# Editing a nanobody against a fabid SHSP domain protein

A phenylalanine on a β-strand marks the site where this nanobody meets its target, an SHSP (small heat shock protein) domain-containing protein from fabids. The sequence shown may be a single domain. All structures are computed, and every statement about binding rests on a predicted score for the interface, not on measurement.

Target: MELGWWESAAGNVGPIVGAMDIGESDDAYLFRVSLLGVSRDEKDFSCDIDPDGTVFIKGVTTTGENTVCKHSQIFRMQTRNLCPPGHFSITFQLPGPVDHQQFKGNFGIDGMLEGIVKKRLS

Starting nanobody: QVQLQESGGGLVQPGGSLRLSCAASGDISSIDTMGWYRQSPGKQRELVATINSDGLTHHVYSVKGRFTISRENAKNAWYLQMNSLKPEDTGVYYCHAELIDGTDSWGQGTQVTVSS

In silico complex, binder last:
């Protein structure tokens, strides 16, 4: 069982890792996923897509620590509303099947993962 | 502007493992995305996995969970760890670089053969 404070923050913005939007054009799907705090140089950061349109995102977050060392100071964090540190896994379904050969992904400095994948030609 | 050299291919039994390496030289800072592609006899070259400059990886469905692309920045080297190999994985594996300007570069390929 995970920490209950994630769920208890429903009236306040709680840890938002994996909040997402899905868009569709005539020949492609676009998805955007909020991944604030994800490590960029970690070999466990991936976005994979099955031909049926299932998207799998895995990575490691570094937010939510109890203490932060910055500018030679140690800060004891008074709140921990960001995603806890550690491995995460996110799975969601696109509206239909895809051509996994035609996927393009980008992960911005703002922590937004954006993916565009072509629909499968039949 | 970018030259790629693959190594690590070979003959392996089903269920075995191989690690492919790709060494890059030239204008490394211009690389946007590195990838591994493969070509089986009688088939078109297909994507296997990519890693972009932000560290985001992508693996196609047929290799997900078995293959892992990675980068070693200090050596300008990229790897494909291939586990639980199947006869269907047999083919020539190519390292590929897509540059920031949209052009690309290919290695010469390394043979991977999975058979009893």
């Amino acid at each position: 069982m995970e920490l209950g404070w994630w769920e208890s923050a429903a009236g306040n913005v709680g840890p938002i890792v994996g909040a997402m939007d899905i868009g569709e054009s005539d020949d492609a799907y676009l998805f955007r996923v909020s991944l604030l705090g994800v490590s960029r140089d970690e070999k466990d950061f991936s976005c994979d897509i099955d031909p049926d349109g299932t998207v799998f995102i895995k990575g490691v977050t570094t937010t939510g620590e109890n203490t932060v060392c910055k500018h030679s100071q140690i800060f004891r964090m008074q709140t921990r509303n960001l995603c806890p540190p550690g491995h995460f896994s996110i799975t969601f379904q696109l509206p239909g099947p895809v051509d996994h050969q035609q996927f393009k992904g980008n992960f911005g400095i703002d922590g937004m993962l954006e993916g565009i994948v072509k629909k499968r030609l039949s | 502007q970018v030259q790629l050299q693959e190594s690590g291919g070979g003959l392996v039994q089903p269920g075995g493992s191989l690690r492919l390496s790709c060494a890059a030289s030239g204008d490394i800072s211009s690389i946007d995305t590195m990838g591994w592609y493969r070509q089986s006899p009688g088939k078109q070259r297909e994507l296997v996995a990519t890693i972009n400059s932000d560290g985001l990886t992508h693996h196609v469905y047929s290799v997900k969970g078995r293959f892992t692309i990675s980068r070693e920045n200090a050596k300008n080297a990229w790897y494909l760890q291939m586990n639980s190999l199947k006869p269907e994985d047999t083919g020539v594996y190519y390292c590929h670089a897509e540059l920031i300007d949209g052009t690309d570069s290919w290695g010469q390929g390394t043979q991977v053969t999975v058979s009893s």

Numbering runs sequentially along each chain rather than by an antibody scheme. At the start, the binder's CDR2 loop pairs backbone to backbone with that phenylalanine, Phe45, and nearby Cys47. Outside CDR2, binder Lys64 and Glu98 form salt bridges with target Asp50 and Lys104, respectively. Each variant is built on the running best and replaces it only if superior.

## Leucine 56 to glutamate

Changing leucine 56 to glutamate in CDR2 is predicted to be very harmful. Leu56 packs against target Phe45, Ser46, Cys47, Gly105 and Leu113, whereas the variant has no reliable pose. This largely nonpolar patch probably cannot compensate a carboxylate for the water it must shed.

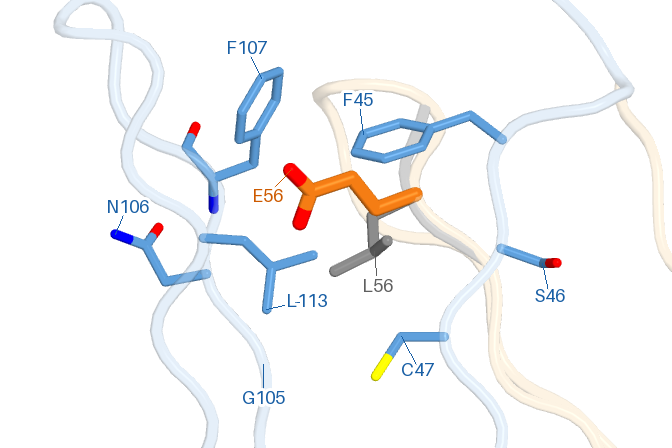
Leucine 56 to glutamate on the earlier design's pose, near Phe45, Cys47 and Leu113, with the old side chain gray, the new one orange and target residues blue. Only one of the repeated predictions is pictured each time, with dashes for its possible hydrogen bonds; the text goes by what most predictions agree on, which may be fewer bonds.

## Aspartate 32 to arginine

The CDR1 edit aspartate 32 to arginine is superior by the score and becomes the running best. Asp32 only grazes target Lys104, and Arg32 makes no lasting contact, so the contacts do not explain the gain.

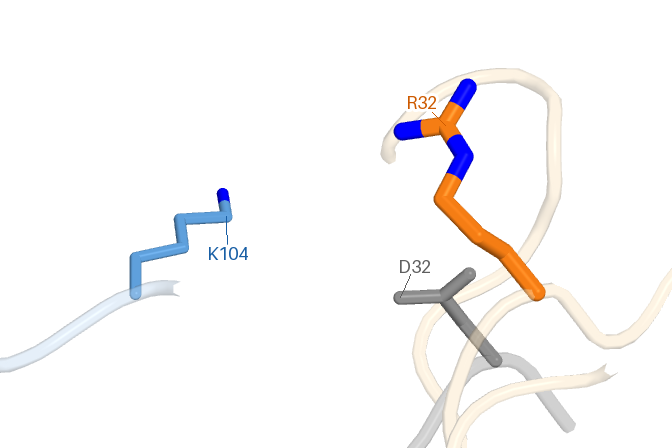
Aspartate 32 to arginine, with target Lys104.

## Aspartate 54 to tyrosine

With aspartate 54 to tyrosine in CDR2, the variant is far inferior by the score. Asp54 lightly touches target Arg40, Phe45 and Phe107, and the tyrosine variant cannot be placed with confidence. The loop, as it stands here, may be unable to seat a large ring or spare the negative charge.

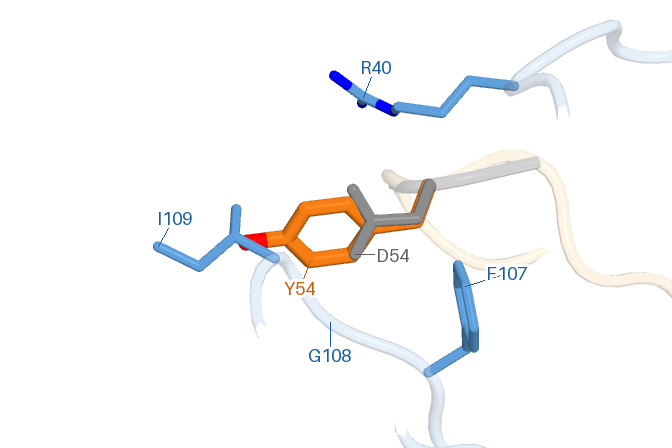
Aspartate 54 to tyrosine, near target Arg40, Phe107 and Ile109.

## Glycine 55 to proline and leucine 56 to tyrosine

Together, the CDR2 edits glycine 55 to proline and leucine 56 to tyrosine are predicted to be strongly harmful. In the running best, Gly55 skims target Arg40 and Phe45, and Leu56 rests on Phe45, Ser46 and Leu113. The variant yields no dependable pose, and this pair alone cannot separate a stiffer backbone from a bulkier side chain as the cause.

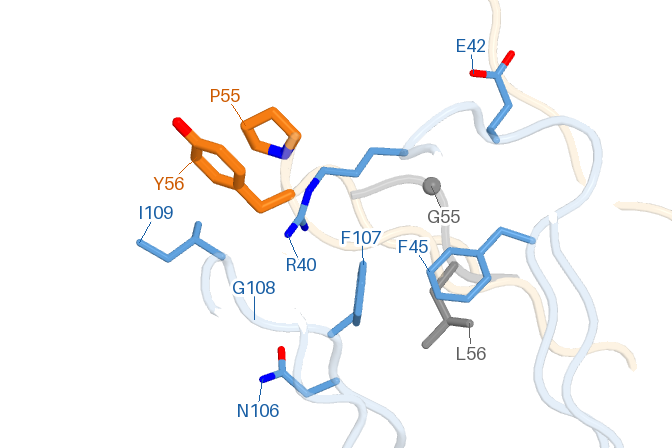
Glycine 55 to proline and leucine 56 to tyrosine on the earlier pose, near target Arg40, Phe45 and Phe107.

## Aspartate 54 to phenylalanine and glycine 55 to arginine

The score rates aspartate 54 to phenylalanine with glycine 55 to arginine as far inferior. Both original residues lightly touch target Arg40 and Phe45, and no convincing complex emerges without them. The pair adds bulk and shifts the loop's charge toward positive beside Arg40, though neither edit can be singled out.

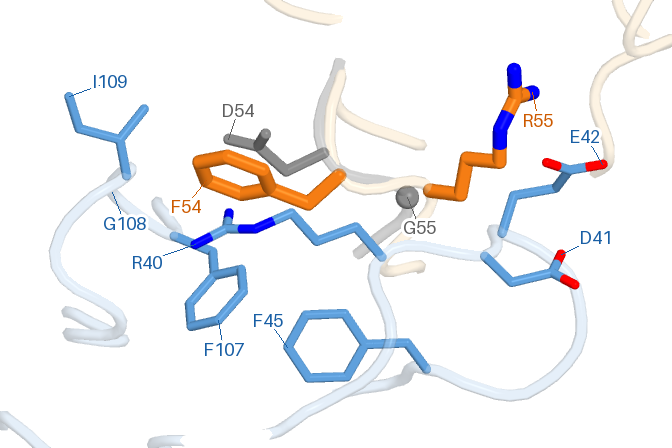
Aspartate 54 to phenylalanine and glycine 55 to arginine on the earlier pose, near target Arg40, Phe45 and Phe107.

## Isoleucine 100 to threonine

In CDR3, isoleucine 100 to threonine is predicted to be harmless, though no improvement, and is not retained. Neither side chain keeps contact with the target, which probably explains why added polarity matters little.

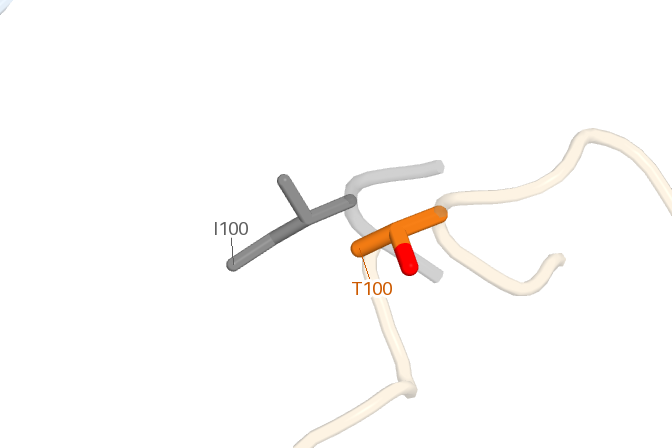
Isoleucine 100 to threonine, with no target residue close enough to draw.

## Leucine 56 to aspartate

Leucine 56 to aspartate gives a much inferior score. The leucine's packing on target Phe45, Ser46 and Leu113 gives way to an uncertain pose. A short acid fares as the longer one does, suggesting that this patch needs a nonpolar partner.

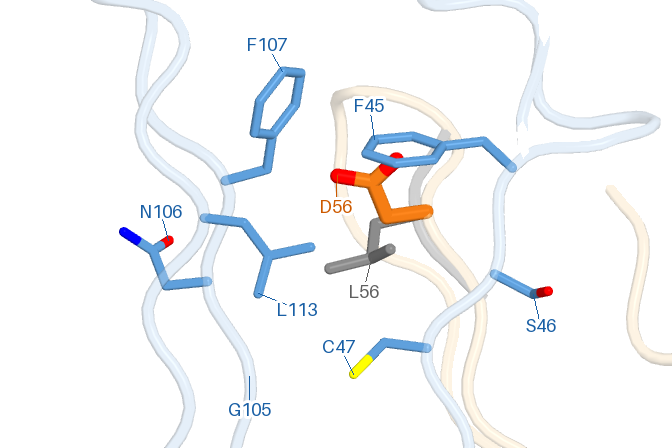
Leucine 56 to aspartate on the earlier pose, near target Phe45, Cys47 and Leu113.

## Leucine 56 to aspartate and threonine 57 to serine

Combining leucine 56 to aspartate with threonine 57 to serine is predicted to be severely harmful. Next to the leucine in CDR2, Thr57 pairs its backbone with target Phe45 and Cys47 and also hydrogen-bonds to the Phe45 backbone. The variant has no trustworthy pose. Asp56 has that effect alone, so the result shows only that serine does not rescue it.

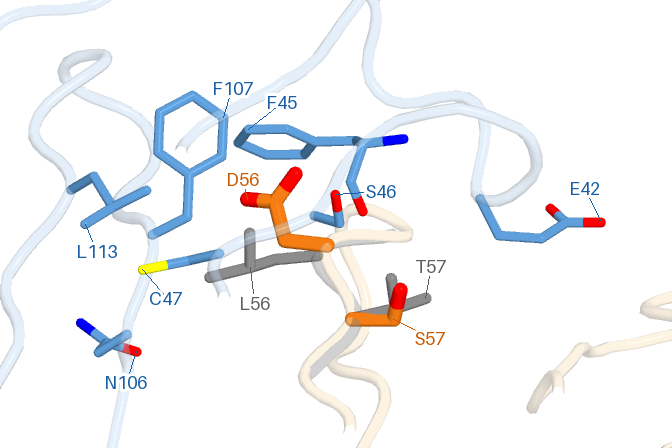
Leucine 56 to aspartate and threonine 57 to serine on the earlier pose, near target Phe45, Ser46 and Cys47.

## Glycine 55 to proline

On its own, glycine 55 to proline is predicted to be harmless, scoring about level with the running best, and is not carried forward. Where glycine only brushes target Arg40, proline packs against it, and binder Asp54 gains hydrogen bonds with Arg40 and the Phe107 backbone. These additions bring no clear benefit. Tolerance of proline does, however, point to Tyr56 as the likely problem in the earlier pair.

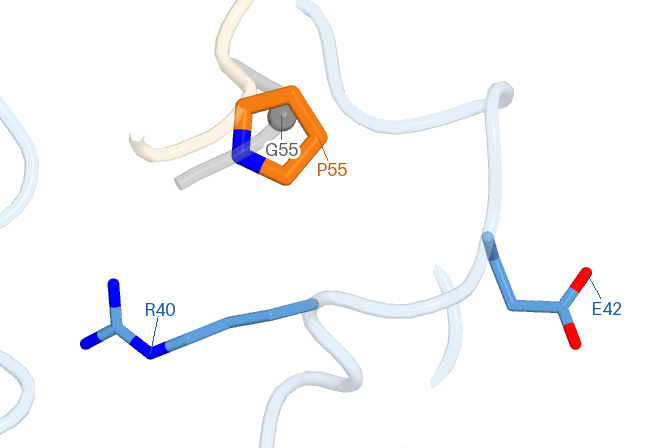
Glycine 55 to proline, with target Arg40 and Glu42.

## Histidine 58 to phenylalanine and threonine 103 to isoleucine

The variant carrying histidine 58 to phenylalanine in CDR2 and threonine 103 to isoleucine in CDR3 is far inferior by the score. His58 hydrogen-bonds to the backbone of target Cys47 and packs against target Phe103, while binder Thr103 has no stable contact. No reliable pose remains. Suspicion falls on position 58, although the pair cannot establish this.

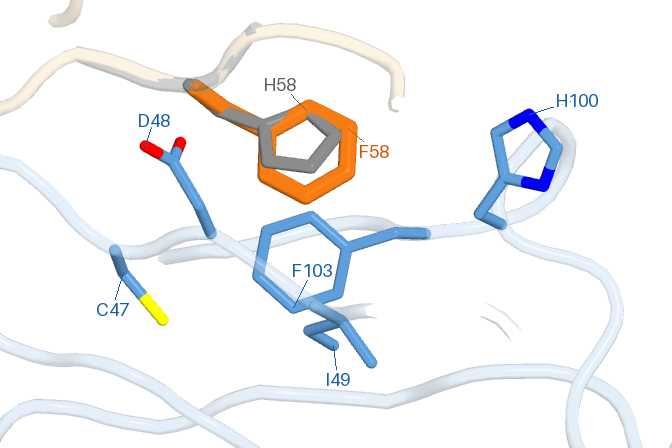
Histidine 58 to phenylalanine on the earlier pose, near target Cys47, His100 and Phe103.

## Threonine 57 to glutamine

Threonine 57 to glutamine is predicted to be helpful, and joins Arg32 in the running best. Gln57 preserves the backbone pairing with target Phe45 and Cys47. It trades threonine's additional hydrogen bond to Phe45 for one to the Lys43 backbone, and packs on Phe45 and Ser46. The longer side chain plausibly extends the interface from the strand into the adjoining loop.

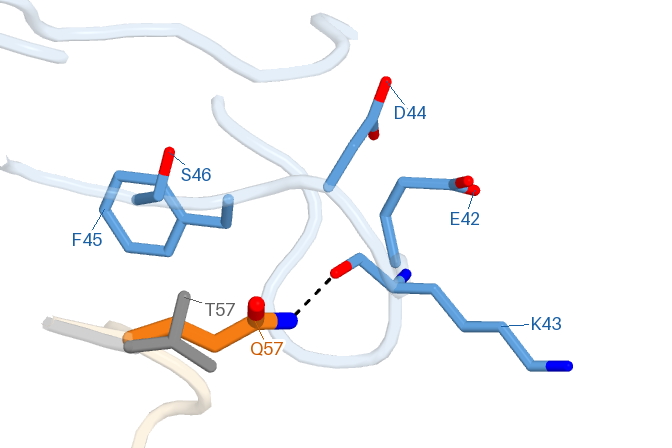
Threonine 57 to glutamine, near target Lys43, Phe45 and Ser46.

## Glycine 55 to leucine and glutamate 98 to aspartate

A large predicted harm follows from glycine 55 to leucine with the CDR3 edit glutamate 98 to aspartate. Gly55 sits lightly against target Arg40 and Phe45, Glu98 forms the salt bridge with target Lys104, and the variant's placement is uncertain. Leucine may crowd the loop or aspartate may fall short of the lysine, but the effects are not separated.

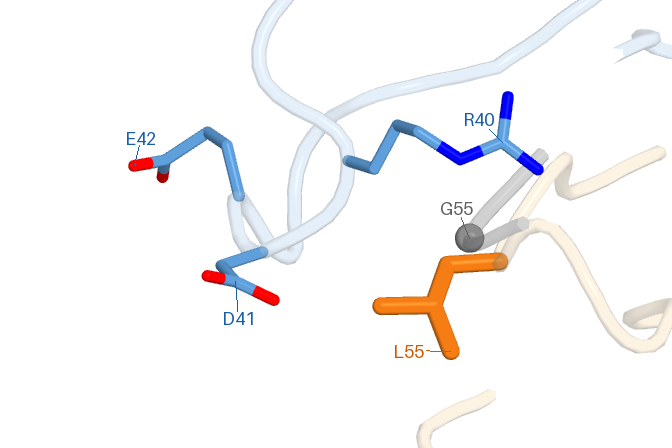
Glycine 55 to leucine, near target Arg40, Asp41 and Glu42.

## Histidine 58 to arginine

Histidine 58 to arginine is inferior by the score. Arginine still packs on target Phe103, but hydrogen-bonds to the backbone of His100 instead of Cys47, and binder Gln57 loses its packing on Phe45. The longer side chain appears to overshoot histidine's partner and loosen the fit along the strand.

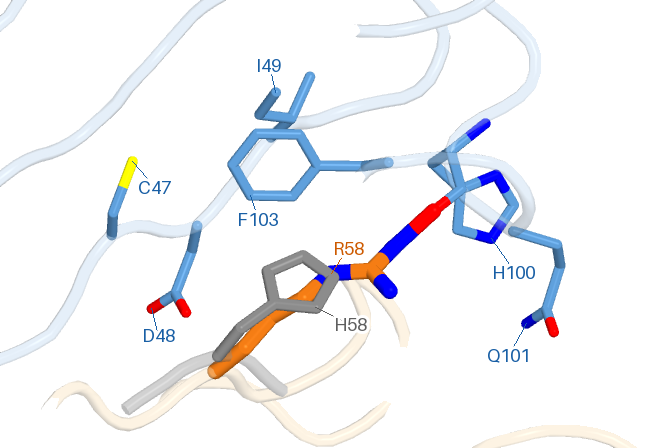
Histidine 58 to arginine, near target Cys47, His100 and Phe103.

## Histidine 58 to phenylalanine

Made alone, histidine 58 to phenylalanine is predicted to be very harmful and leaves no credible pose. A phenyl ring could in principle pack on target Phe103, but it cannot hydrogen-bond to Cys47. Both replacements give up that bond, which suggests that it matters. This edit is also enough to account for the earlier result with Ile103.

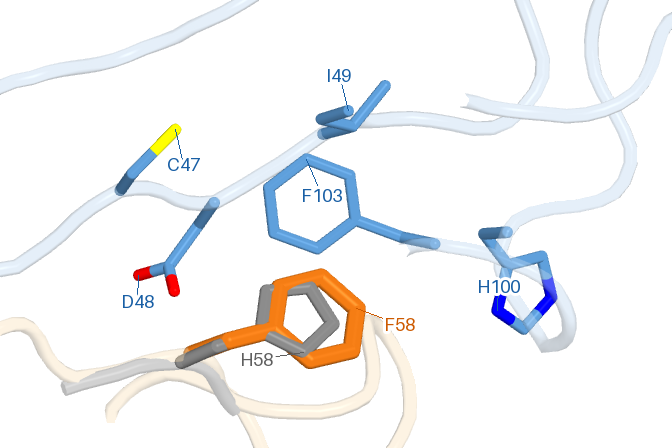
Histidine 58 to phenylalanine on the earlier pose, with target Cys47, Ile49 and Phe103.

## Asparagine 52 to arginine

The score falls steeply with asparagine 52 to arginine in CDR2. Asn52 makes only slight contact with target Gly105 and Asn106 in the running best, yet the variant cannot be positioned reliably. A long, positive side chain may not fit so close to this strand.

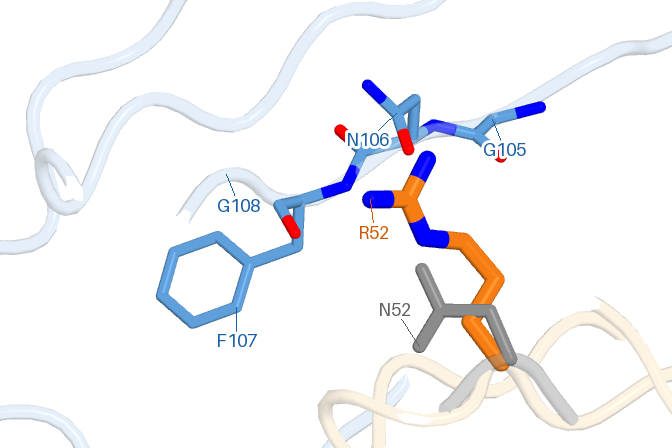
Asparagine 52 to arginine on the earlier pose, near target Gly105, Asn106 and Phe107.

## Aspartate 101 to glutamate

Aspartate 101 to glutamate in CDR3 is predicted to be neutral, and the running best stands. The charge is conserved and neither residue steadily touches the target, consistent with the lack of effect.

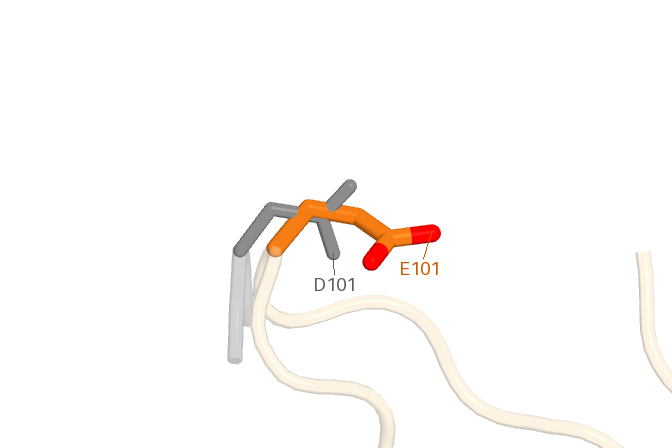
Aspartate 101 to glutamate, with no target residue within drawing range.

## Glycine 55 to alanine and glutamine 57 to asparagine

Pairing glycine 55 to alanine with glutamine 57 to asparagine makes a far inferior variant by the score. Gly55 grazes target Arg40 and Phe45, while Gln57 pairs with the strand and reaches the Lys43 backbone. The variant has no dependable pose. Asparagine may suit the strand poorly, or alanine may disturb the turn, and neither is tested alone.

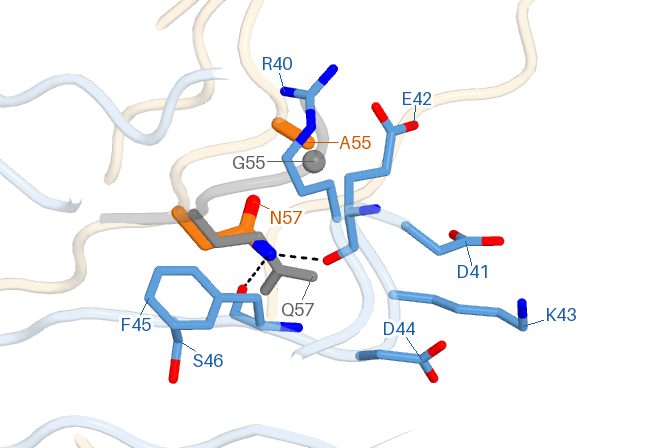
Glycine 55 to alanine and glutamine 57 to asparagine, near target Arg40, Lys43 and Phe45.

## Asparagine 52 to aspartate and aspartate 54 to tyrosine

Asparagine 52 to aspartate together with aspartate 54 to tyrosine is predicted to be helpful, and the variant becomes the running best. Where Asn52 merely brushes the target, Asp52 hydrogen-bonds to Asn106 and the Phe107 backbone. Asp54 packs only on Phe107, whereas Tyr54 also lies against Ser39, Arg40 and Ile109, hydrogen-bonds to the Val38 backbone and pairs its own backbone with Asp41. Binder Ser53 and framework Asn73 gain hydrogen bonds to target Arg40 and Asp41, respectively.

The same tyrosine is very harmful in the earlier prediction, so context matters. Asp52 may anchor the loop and restore the charge removed at position 54. However, it is never tested alone, and Gln57 is also new since that earlier variant, so the gain belongs to the combination.

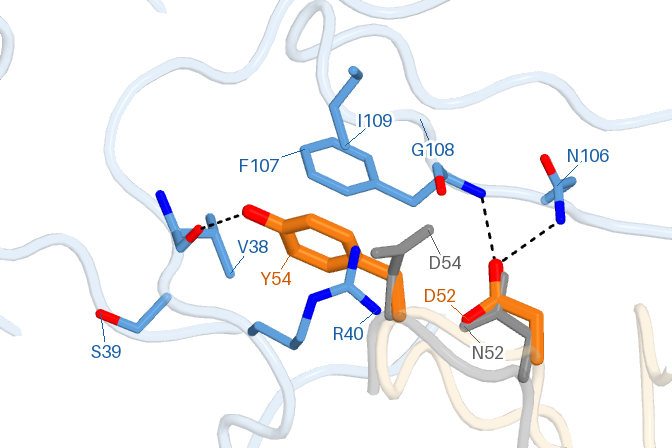
Asparagine 52 to aspartate and aspartate 54 to tyrosine, near target Val38, Arg40, Asn106 and Phe107.

## The resulting design

The overall best carries Arg32, Asp52, Tyr54 and Gln57. It is far superior to the start by the score, and its interface is predicted with confidence.

Final nanobody: QVQLQESGGGLVQPGGSLRLSCAASGDISSIRTMGWYRQSPGKQRELVATIDSYGLQHHVYSVKGRFTISRENAKNAWYLQMNSLKPEDTGVYYCHAELIDGTDSWGQGTQVTVSS

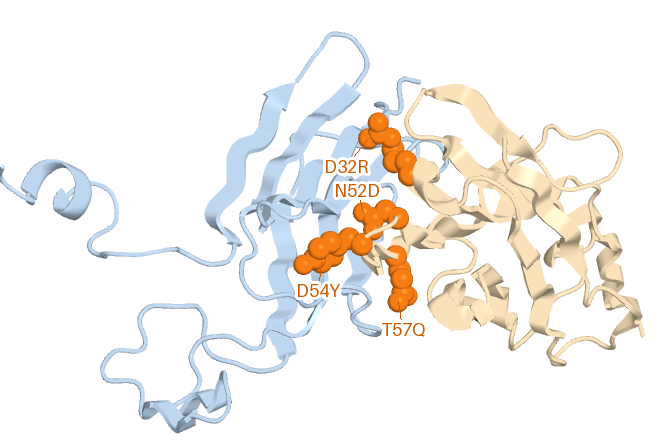
The final complex, with the target pale blue, the binder pale orange and side chains that differ from the start as orange spheres.

## What the predictions favor

The predictions favor a CDR2 laid along the target strand from Phe45 to Asp48. Binder position 56 suits leucine, packed on Phe45 and Leu113. Position 57 does best with glutamine, which keeps the backbone pairing and reaches Lys43. Position 58 suits histidine, which both hydrogen-bonds to Cys47 and packs on Phe103. In this setting, aspartate at 52 with tyrosine at 54 extends the interface across Asn106, Phe107 and the loop from Val38 to Asp41, while position 55 accepts glycine or, in the one background tested, proline.

The salt bridges from binder Lys64 and Glu98 persist, though their worth is not isolated. Arg32 is favored for no evident reason, and positions 100 and 101 tolerate the edits tried. The predictions argue against acids and probably tyrosine at 56, phenylalanine or arginine at 58, arginine at 52, and an aromatic ring at 54 without supporting changes nearby.